User: The target is a bacterial HicB-like antitoxin: MKFSMGQRQETIYSYTVLFEPAEEGGYVVHVPSLPGCVTQGETFEEARAMAEDVIQLYIETLKDSGDDVPVERENIIVSRVATKIFA
The starting nanobody is: EVQLAESGGGLVEPGGSLRLSCAASGRNLDKYQFGWGRQAPGKQRELVATITVDGLAFYVDSVKGRFTISRDNAKNTVYLQMNSLKPEDTAVYYCNAAPEEIGFDGGFSWGQGTQVTVSS

Predicted starting complex, target first:
């Protein structure tokens, strides 16, 4: 019966995740391609695990509602850009 | 920082119900997503339910159809209605808050927790 338990269609979703350090420690997790998809963790390990969980919950909720699941279009590049402001 | 105070935990028989409350205080509470997590003895804290700034609710599979999260922005209170409770729901339940916008001034918060025990 192992095959019947594990024989369902899987679709892999991949999203860019931003881990914003919190002043008191830990991280707020943001998923730019999924509006309102936010979570947190007191350590990076917890925040990373929470990120996987919240993305799954978000997608399942959209699918249950019959809504389209956003696809992260094009390869996102995350970079820092500095600028100088003269007082 | 957002301050959170949970209440409503207790001892209940399997199949019973509890309603948890989380009183929130602080600045810009309308910018925060709220939720509930839980931690059973010997386990890591897990997500239970989240409600967005716009009121959209998300649930882990193990509680779908049994738990309902809601927020009353006039009272700055978040609720978790827990029905059809099972022994597996036994845990300390924590209210949480996080800003939805990246770079927002403020951090996330967890409350002190309220114990929920479901036993026969």
């Amino acid at each position: 019966m192992k095959f019947s338990m594990g024989q369902r269609q899987e679709t892999i979703y991949s999203y860019t995740v931003l881990f914003e350090p919190a002043e008191e420690g830990g991280y707020v997790v943001h998923v730019p391609s999924l509006p309102g998809c936010v979570t947190q963790g007191e350590t990076f390990e917890e925040a990373r695990a929470m990120a996987e969980d919240v993305i799954q919950l978000y997608i399942e909720t959209l699918k249950d509602s019959g809504d389209d699941v956003p696809v992260e279009r094009e390869n996102i590049i995350v970079s820092r850009v500095a600028t100088k402001i003269f007082a | 920082e957002v301050q959170l105070a949970e209440s409503g935990g207790g001892l209940v028989e399997p199949g019973g119900s509890l309603r948890l409350s989380c009183a929130a205080s602080g600045r810009n509470l309308d910018k925060y997503q709220f939720g509930w997590g839980r931690q059973a003895p010997g386990k890591q804290r897990e997500l239970v339910a989240t409600i967005t700034v716009d009121g959209l609710a998300f649930y882990v599979d193990s509680v779908k159809g049994r738990f309902t999260i809601s927020r009353d922005n006039a009272k700055n209170t978040v609720y978790l209605q827990m029905n059809s409770l099972k022994p597996e729901d036994t845990a300390v339940y924590y209210c949480n808050a996080a800003p939805e916008e990246i770079g927002f001034d403020g951090g996330f918060s967890w409350g002190q927790g309220t114990q929920v025990t479901v036993s026969s």
Where do they meet?

Model: Every structure and binding outcome here is computed, with nothing measured. Numbering runs sequentially along each chain, not by an antibody scheme.

The binder's CDR3 lies across the target's strands, with I102 against target L18 and H30, and F108 in a patch including A22, Y27, V28 and Q40. In CDR2, F58 rests on the target's helical L57, Y58 and T61. In CDR1, Q33 hydrogen-bonds to the backbone of target G36.

User: Is the variant with F58->H, I102->N and F108->Q a stronger binder?

Model: No, it's predicted to be weaker. Three hydrophobic side chains that cover the target's helix and strands all become polar. Lost nonpolar packing is a likely cause, but the variant has no reliable pose, and no single change can be blamed. The starting design remains the parent, the best so far and the base for the next variant.

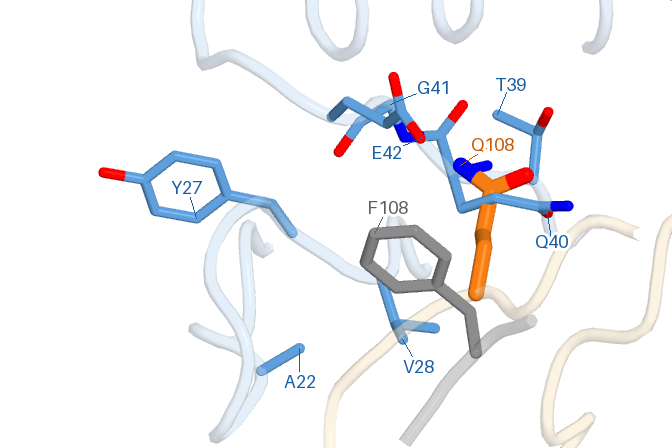
F108->Q is placed on the parent's pose near target Y27, V28 and Q40, with the old side chain gray, the new one orange and target residues blue. Only one of the repeated predictions is pictured each time, with dashes for its possible hydrogen bonds; the text goes by what most predictions agree on, which may be fewer bonds.

User: Is F58->R with I102->T and S109->R something I'd regret ordering?

Model: Probably; predicted binding gets worse. Arginine brings charge to where F58 meets the target helix, and threonine offers target L18 less hydrophobic surface. Binder S109 only grazes target Q40. The new contacts are uncertain, so these explanations are inferences.

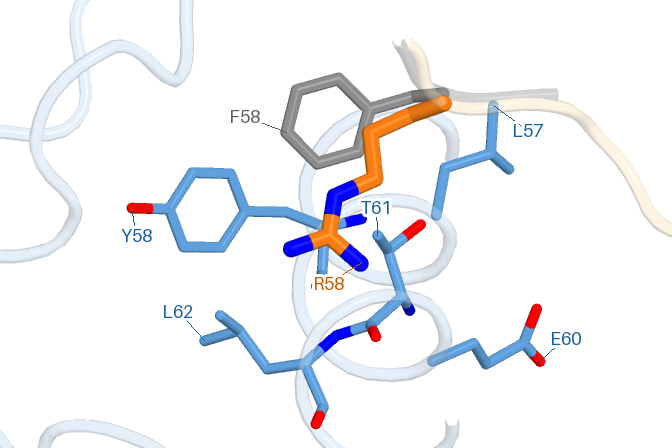
F58->R is placed on the parent's pose near target L57, Y58 and T61.

User: Is Q33->R with G103->S harmful or helpful?

Model: Neither, by prediction, so the parent stays. R33 trades the hydrogen bond to target G36 for one to the backbone of V38, and also leans against that valine. In CDR3, S103 loses glycine's backbone hydrogen bond to target E20. Gains and losses may cancel.

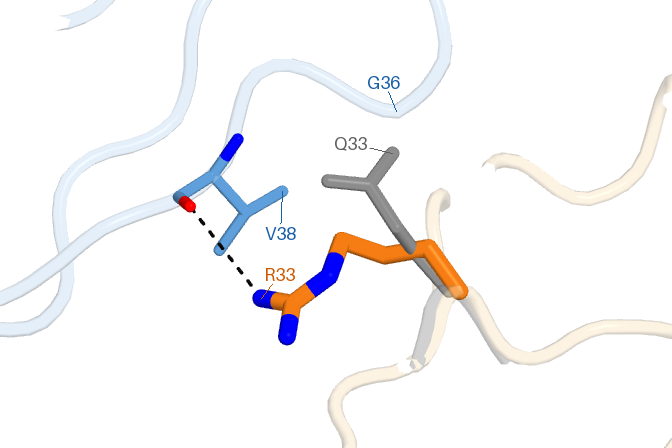
Q33->R is shown near target G36 and V38, with the parent overlaid on the variant's pose.

User: Does G103->S with F108->Y bind more strongly?

Model: No, it's expected to bind more weakly. Serine may again cost the bond to target E20, while tyrosine adds a hydroxyl that the patch around target Y27 must accommodate. Without a dependable pose, the cause stays open.

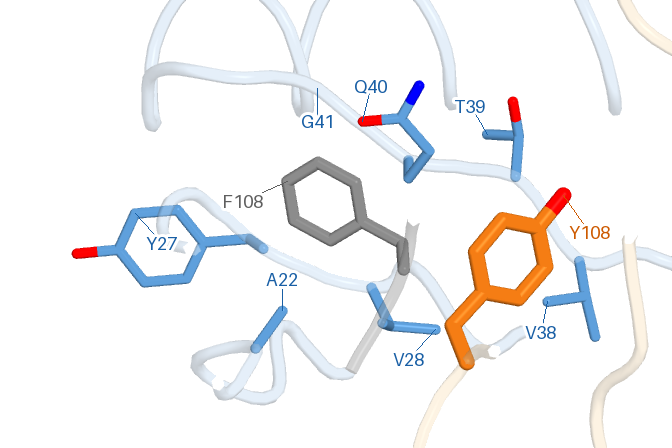
F108->Y is shown with target A22, Y27, V28 and Q40.

User: Would I regret ordering G107->S?

Model: Not really; predicted binding is about unchanged. This CDR3 glycine has no stable contact, and serine only brushes target A22, E24 and V28. Neighbouring G106 and F108 gain backbone hydrogen bonds to target E23 and E24, without evident benefit, and the change isn't kept.

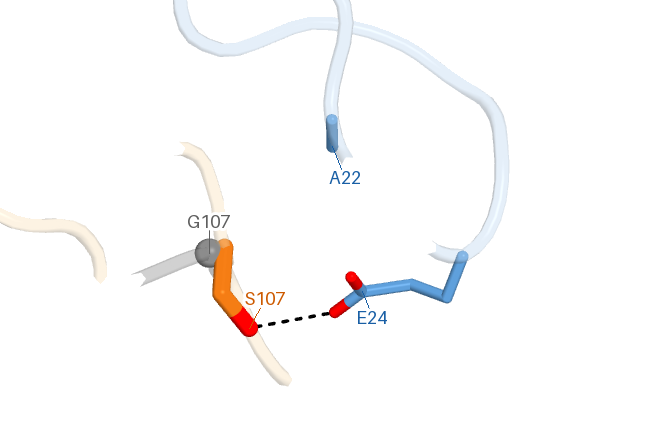
G107->S is shown beside target A22 and E24.

User: Is A98->V harmful or helpful?

Model: Helpful, the prediction suggests. Alanine at this CDR3 position scarcely reaches target V28, V38 and Q40, whereas valine packs against V38. Its two extra methyl groups plausibly fill space over the hydrophobic strand surface. This variant becomes the parent, although its D105 now lies near the similarly charged target E23.

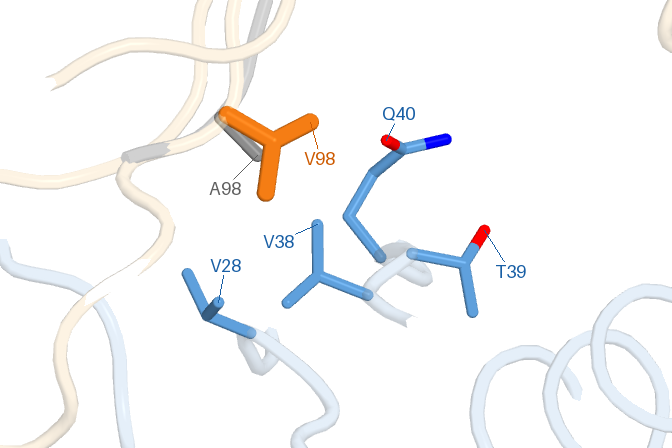
A98->V is shown with target V28, V38, T39 and Q40.

User: Is the variant with Q33->H and E101->H a stronger binder?

Model: No, it's predicted to be far weaker. The parent's Q33 bonds to target G36 and rests on V38, while E101 in CDR3 only skims target E20 and H30. A rigid ring may fit poorly at 33, but the variant can't be placed confidently enough to tell.

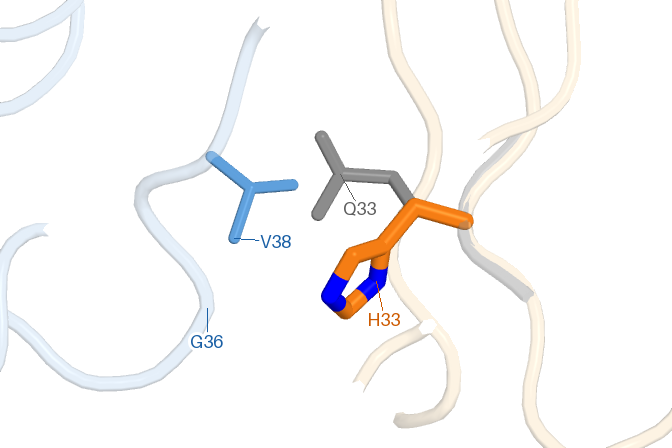
Q33->H is placed on the parent's pose near target G36 and V38.

User: Is F104->Y with F108->L an order I'd regret?

Model: Probably; computed binding gets worse. F104 hardly meets target E20, whereas F108 spreads over the patch around target Y27 and V28. Losing that flat ring is the more obvious suspect, though the changes come together and no trustworthy pose emerges.

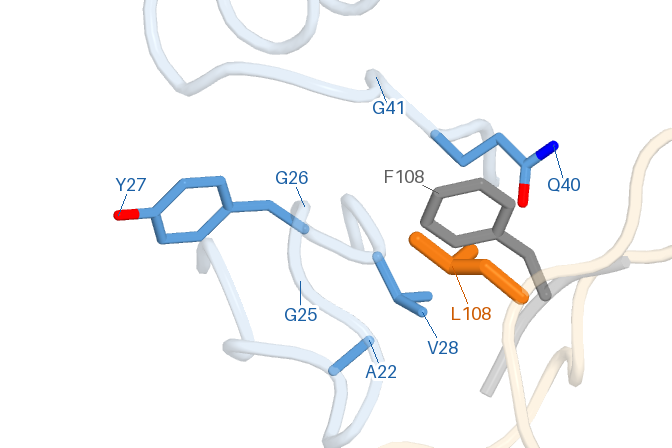
F108->L is shown with target A22, Y27, V28 and Q40.

User: Does E101->M hurt or help?

Model: Neither, in the prediction. Methionine, like glutamate, makes only glancing contact with target E20 and H30, so its hydrophobic chain seems to find nothing to bury against. The parent keeps E101.

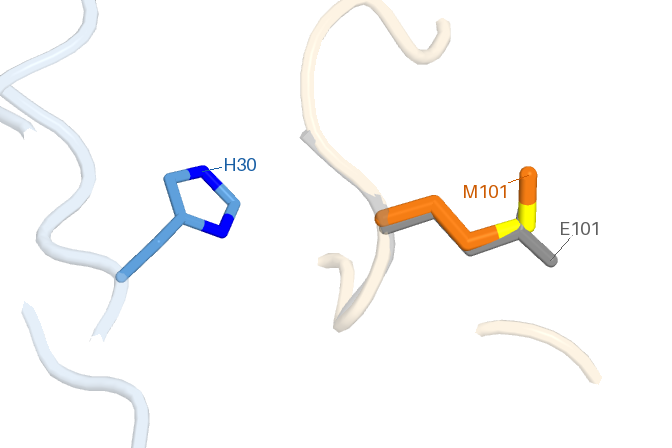
E101->M is shown beside target H30.

User: Do Q33->T, L56->F and D105->R make a stronger binder?

Model: Yes, stronger as modelled, and this becomes the parent. In CDR2, L56 has no lasting contact, but F56 reaches target Y58, T61 and L62. In CDR3, R105 turns the repulsion from target E23 into a salt bridge. T33 stays against target V38 but gives up the bond to G36, which binder T52 now touches. Added packing and matched charge could both contribute; neither is isolated.

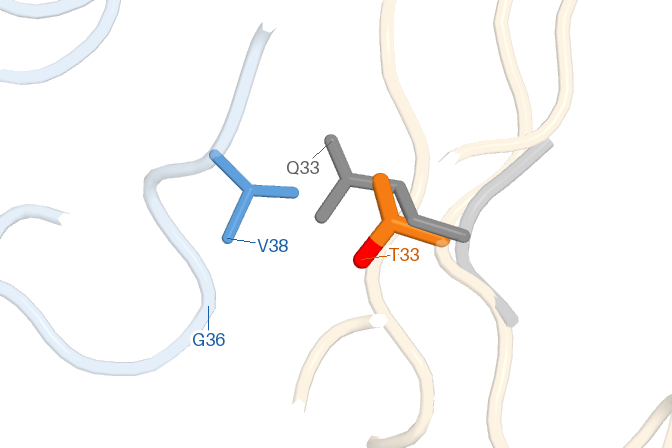
Q33->T is shown with target G36 and V38.

User: Would I regret ordering F56->M, F58->Y and N96->Q together?

Model: Probably; binding is expected to worsen. M56 keeps target Y58 and L62 but loses T61, and Q96 in CDR3 loses asparagine's hydrogen bond to target Q40. The binder's new Y58 retains phenylalanine's partners, so the visible losses point toward 56 and 96.

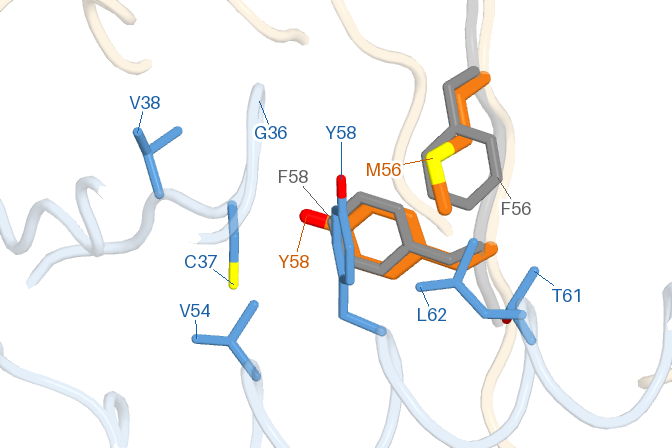
F58->Y and F56->M are shown with target V54, Y58, T61 and L62.

User: Is F58->M with G107->S harmful or helpful?

Model: Harmful, according to the prediction. M58 holds target L57, Y58 and T61 but loses V54, and binder V60 loses contact with target L57. S107 merely grazes target E24. Either thinner helix packing or the loss of glycine's flexibility could be responsible.

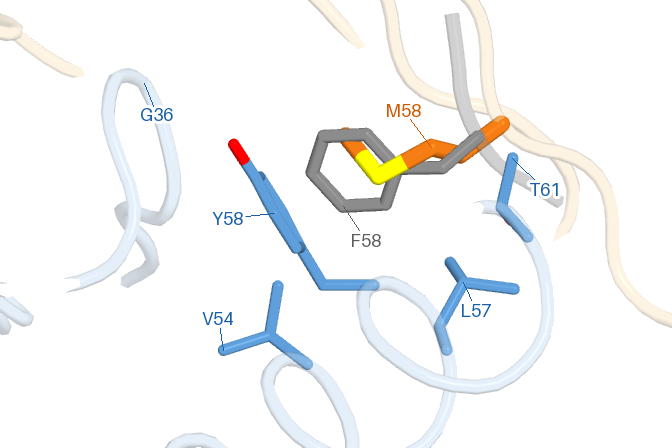
F58->M is shown with target V54, L57, Y58 and T61.

User: Is the G107->F variant a stronger binder?

Model: No, it's predicted to be much weaker. G107 lies just against target A22 and E24, next to the binder's F108. A bulky ring could crowd that spot or distort the loop, though there is no reliable pose to confirm either.

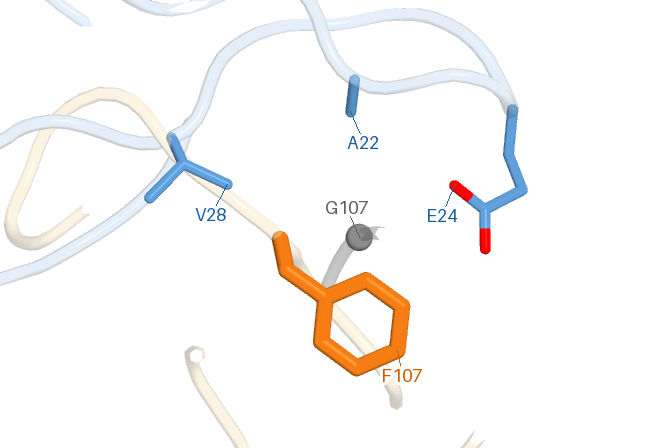
G107->F is placed on the parent's pose near target A22, E24 and V28.

User: Is T33->A with F58->M something I'd regret ordering?

Model: No, it improves predicted binding and becomes the parent. A33 has only faint contact with target V38, where threonine packs, and M58 again loses target V54. These contacts don't explain the gain. Since F58->M fares worse alongside G107->S, the accompanying change seems to matter, but methionine's own effect is unknown.

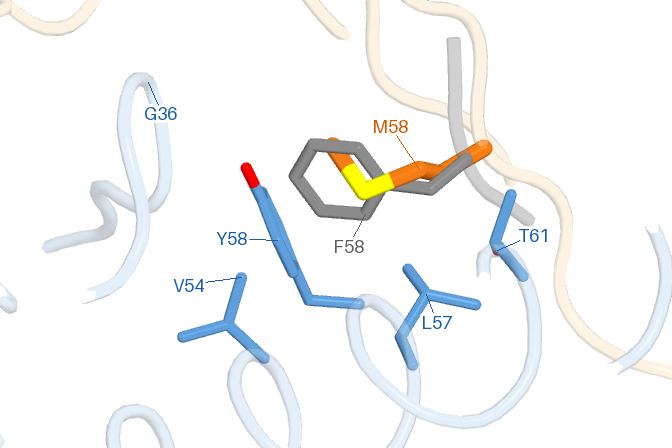
F58->M is shown with target G36, V54, L57, Y58 and T61.

User: Is F104->R harmful or helpful?

Model: Harmful, as computed. Both side chains only brush target E20, and arginine forms no salt bridge despite its opposite charge. Phenylalanine might support the loop's shape, but the contacts give no answer.

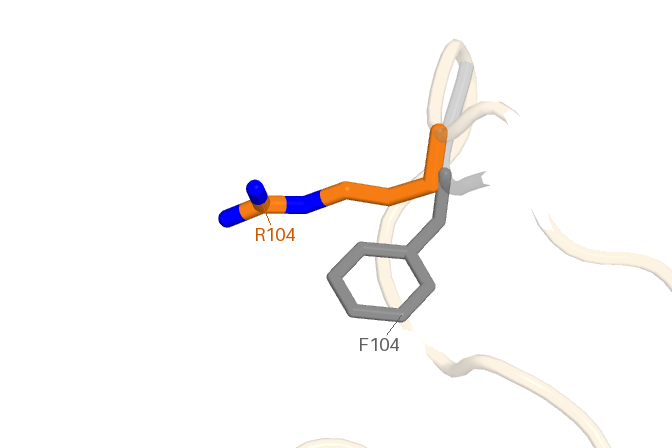
F104->R is shown with no target residue close enough to draw.

User: Does E101->S with F104->S bind more strongly?

Model: No, it's modelled as weaker. Before and after, both positions skim target E20, and 101 also skims H30. With contacts so similar, any explanation, such as a looser CDR3, is speculative.

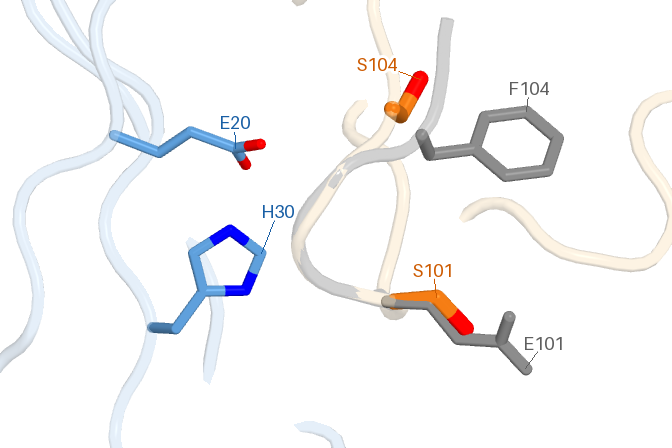
E101->S and F104->S are shown with target E20 and H30.

User: Would I regret ordering F104->S with F108->Y?

Model: Not really; expected binding is about the same, so the parent stands. S104 remains peripheral. Y108 keeps much of the ring's packing and adds hydrogen bonds to the backbone of target G25 and G41. Tyrosine can apparently fit here, and its bonds might offset a cost at 104.

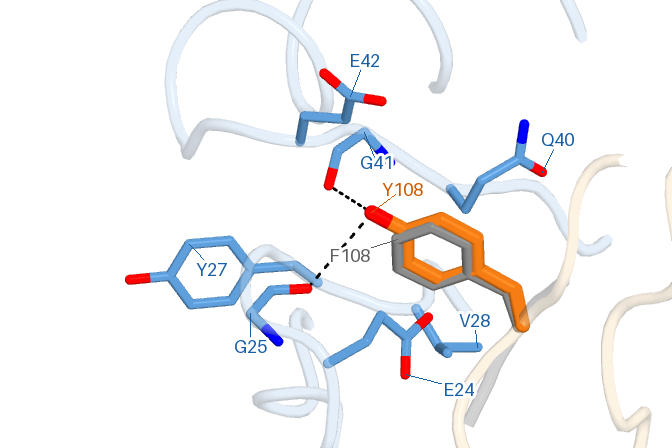
F108->Y is shown with target G25, Y27, V28, Q40 and G41.

User: Does E101->S with G107->S hurt or help?

Model: It hurts predicted binding greatly. S101 still only grazes target E20 and H30. S107 keeps a light touch on target E24 but leaves A22 and V28, and F108 loses target E42. Elsewhere, binder R45 gains a salt bridge to E42 and V98 gains target Q40. These modest shifts don't account for so large a drop.

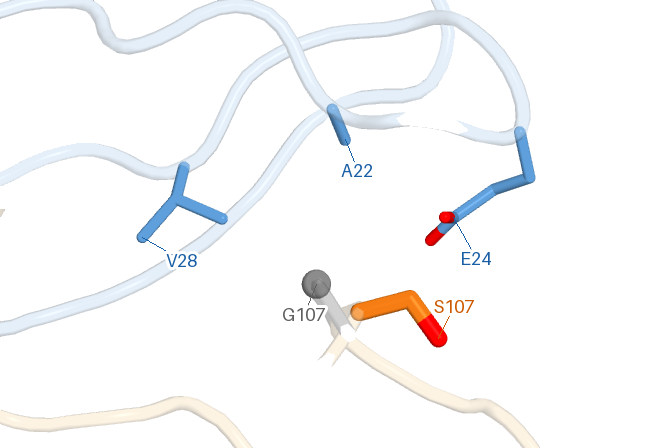
G107->S is shown with target A22, E24 and V28.

User: Which design comes out best overall?

Model: The one carrying Q33->A, L56->F, F58->M, A98->V and D105->R relative to the start. It is predicted to bind far better than the starting nanobody, with moderate confidence in its interface.

Its sequence is: EVQLAESGGGLVEPGGSLRLSCAASGRNLDKYAFGWGRQAPGKQRELVATITVDGFAMYVDSVKGRFTISRDNAKNTVYLQMNSLKPEDTAVYYCNAVPEEIGFRGGFSWGQGTQVTVSS

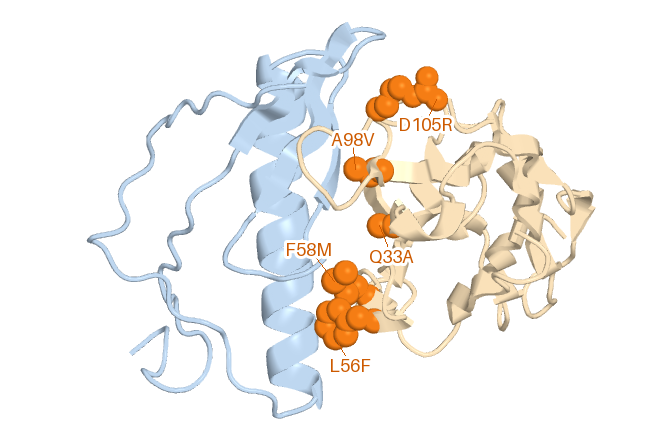
The final complex shows the target in pale blue and the binder in pale orange, with side chains that differ from the start as orange spheres.

User: What does this target want from a binder?

Model: The predictions favor hydrophobic cover on two surfaces. On the strands, that means binder V98 against target V38, I102 against L18 and H30, and an aromatic ring at 108 over A22, Y27, V28 and Q40. Only A98->V shows a gain as a lone change. On the helix, they favor binder F56 and a nonpolar residue at 58, phenylalanine or methionine, covering target L57, Y58, T61 and L62.

Around these, a small side chain suits binder position 33, G103 bonds through its backbone to target E20, and K64 pairs with target D64. R105 removes a like charge near target E23, although its salt bridge isn't among the final design's main contacts.

The predictions argue against making 58, 102 and 108 polar together, and against bulk at 107. Glycine is safest there, since serine is neutral alone in the starting design but appears in two later variants with weaker predicted binding. F104 is also worth keeping: a residue that scarcely touches the target isn't necessarily free to change.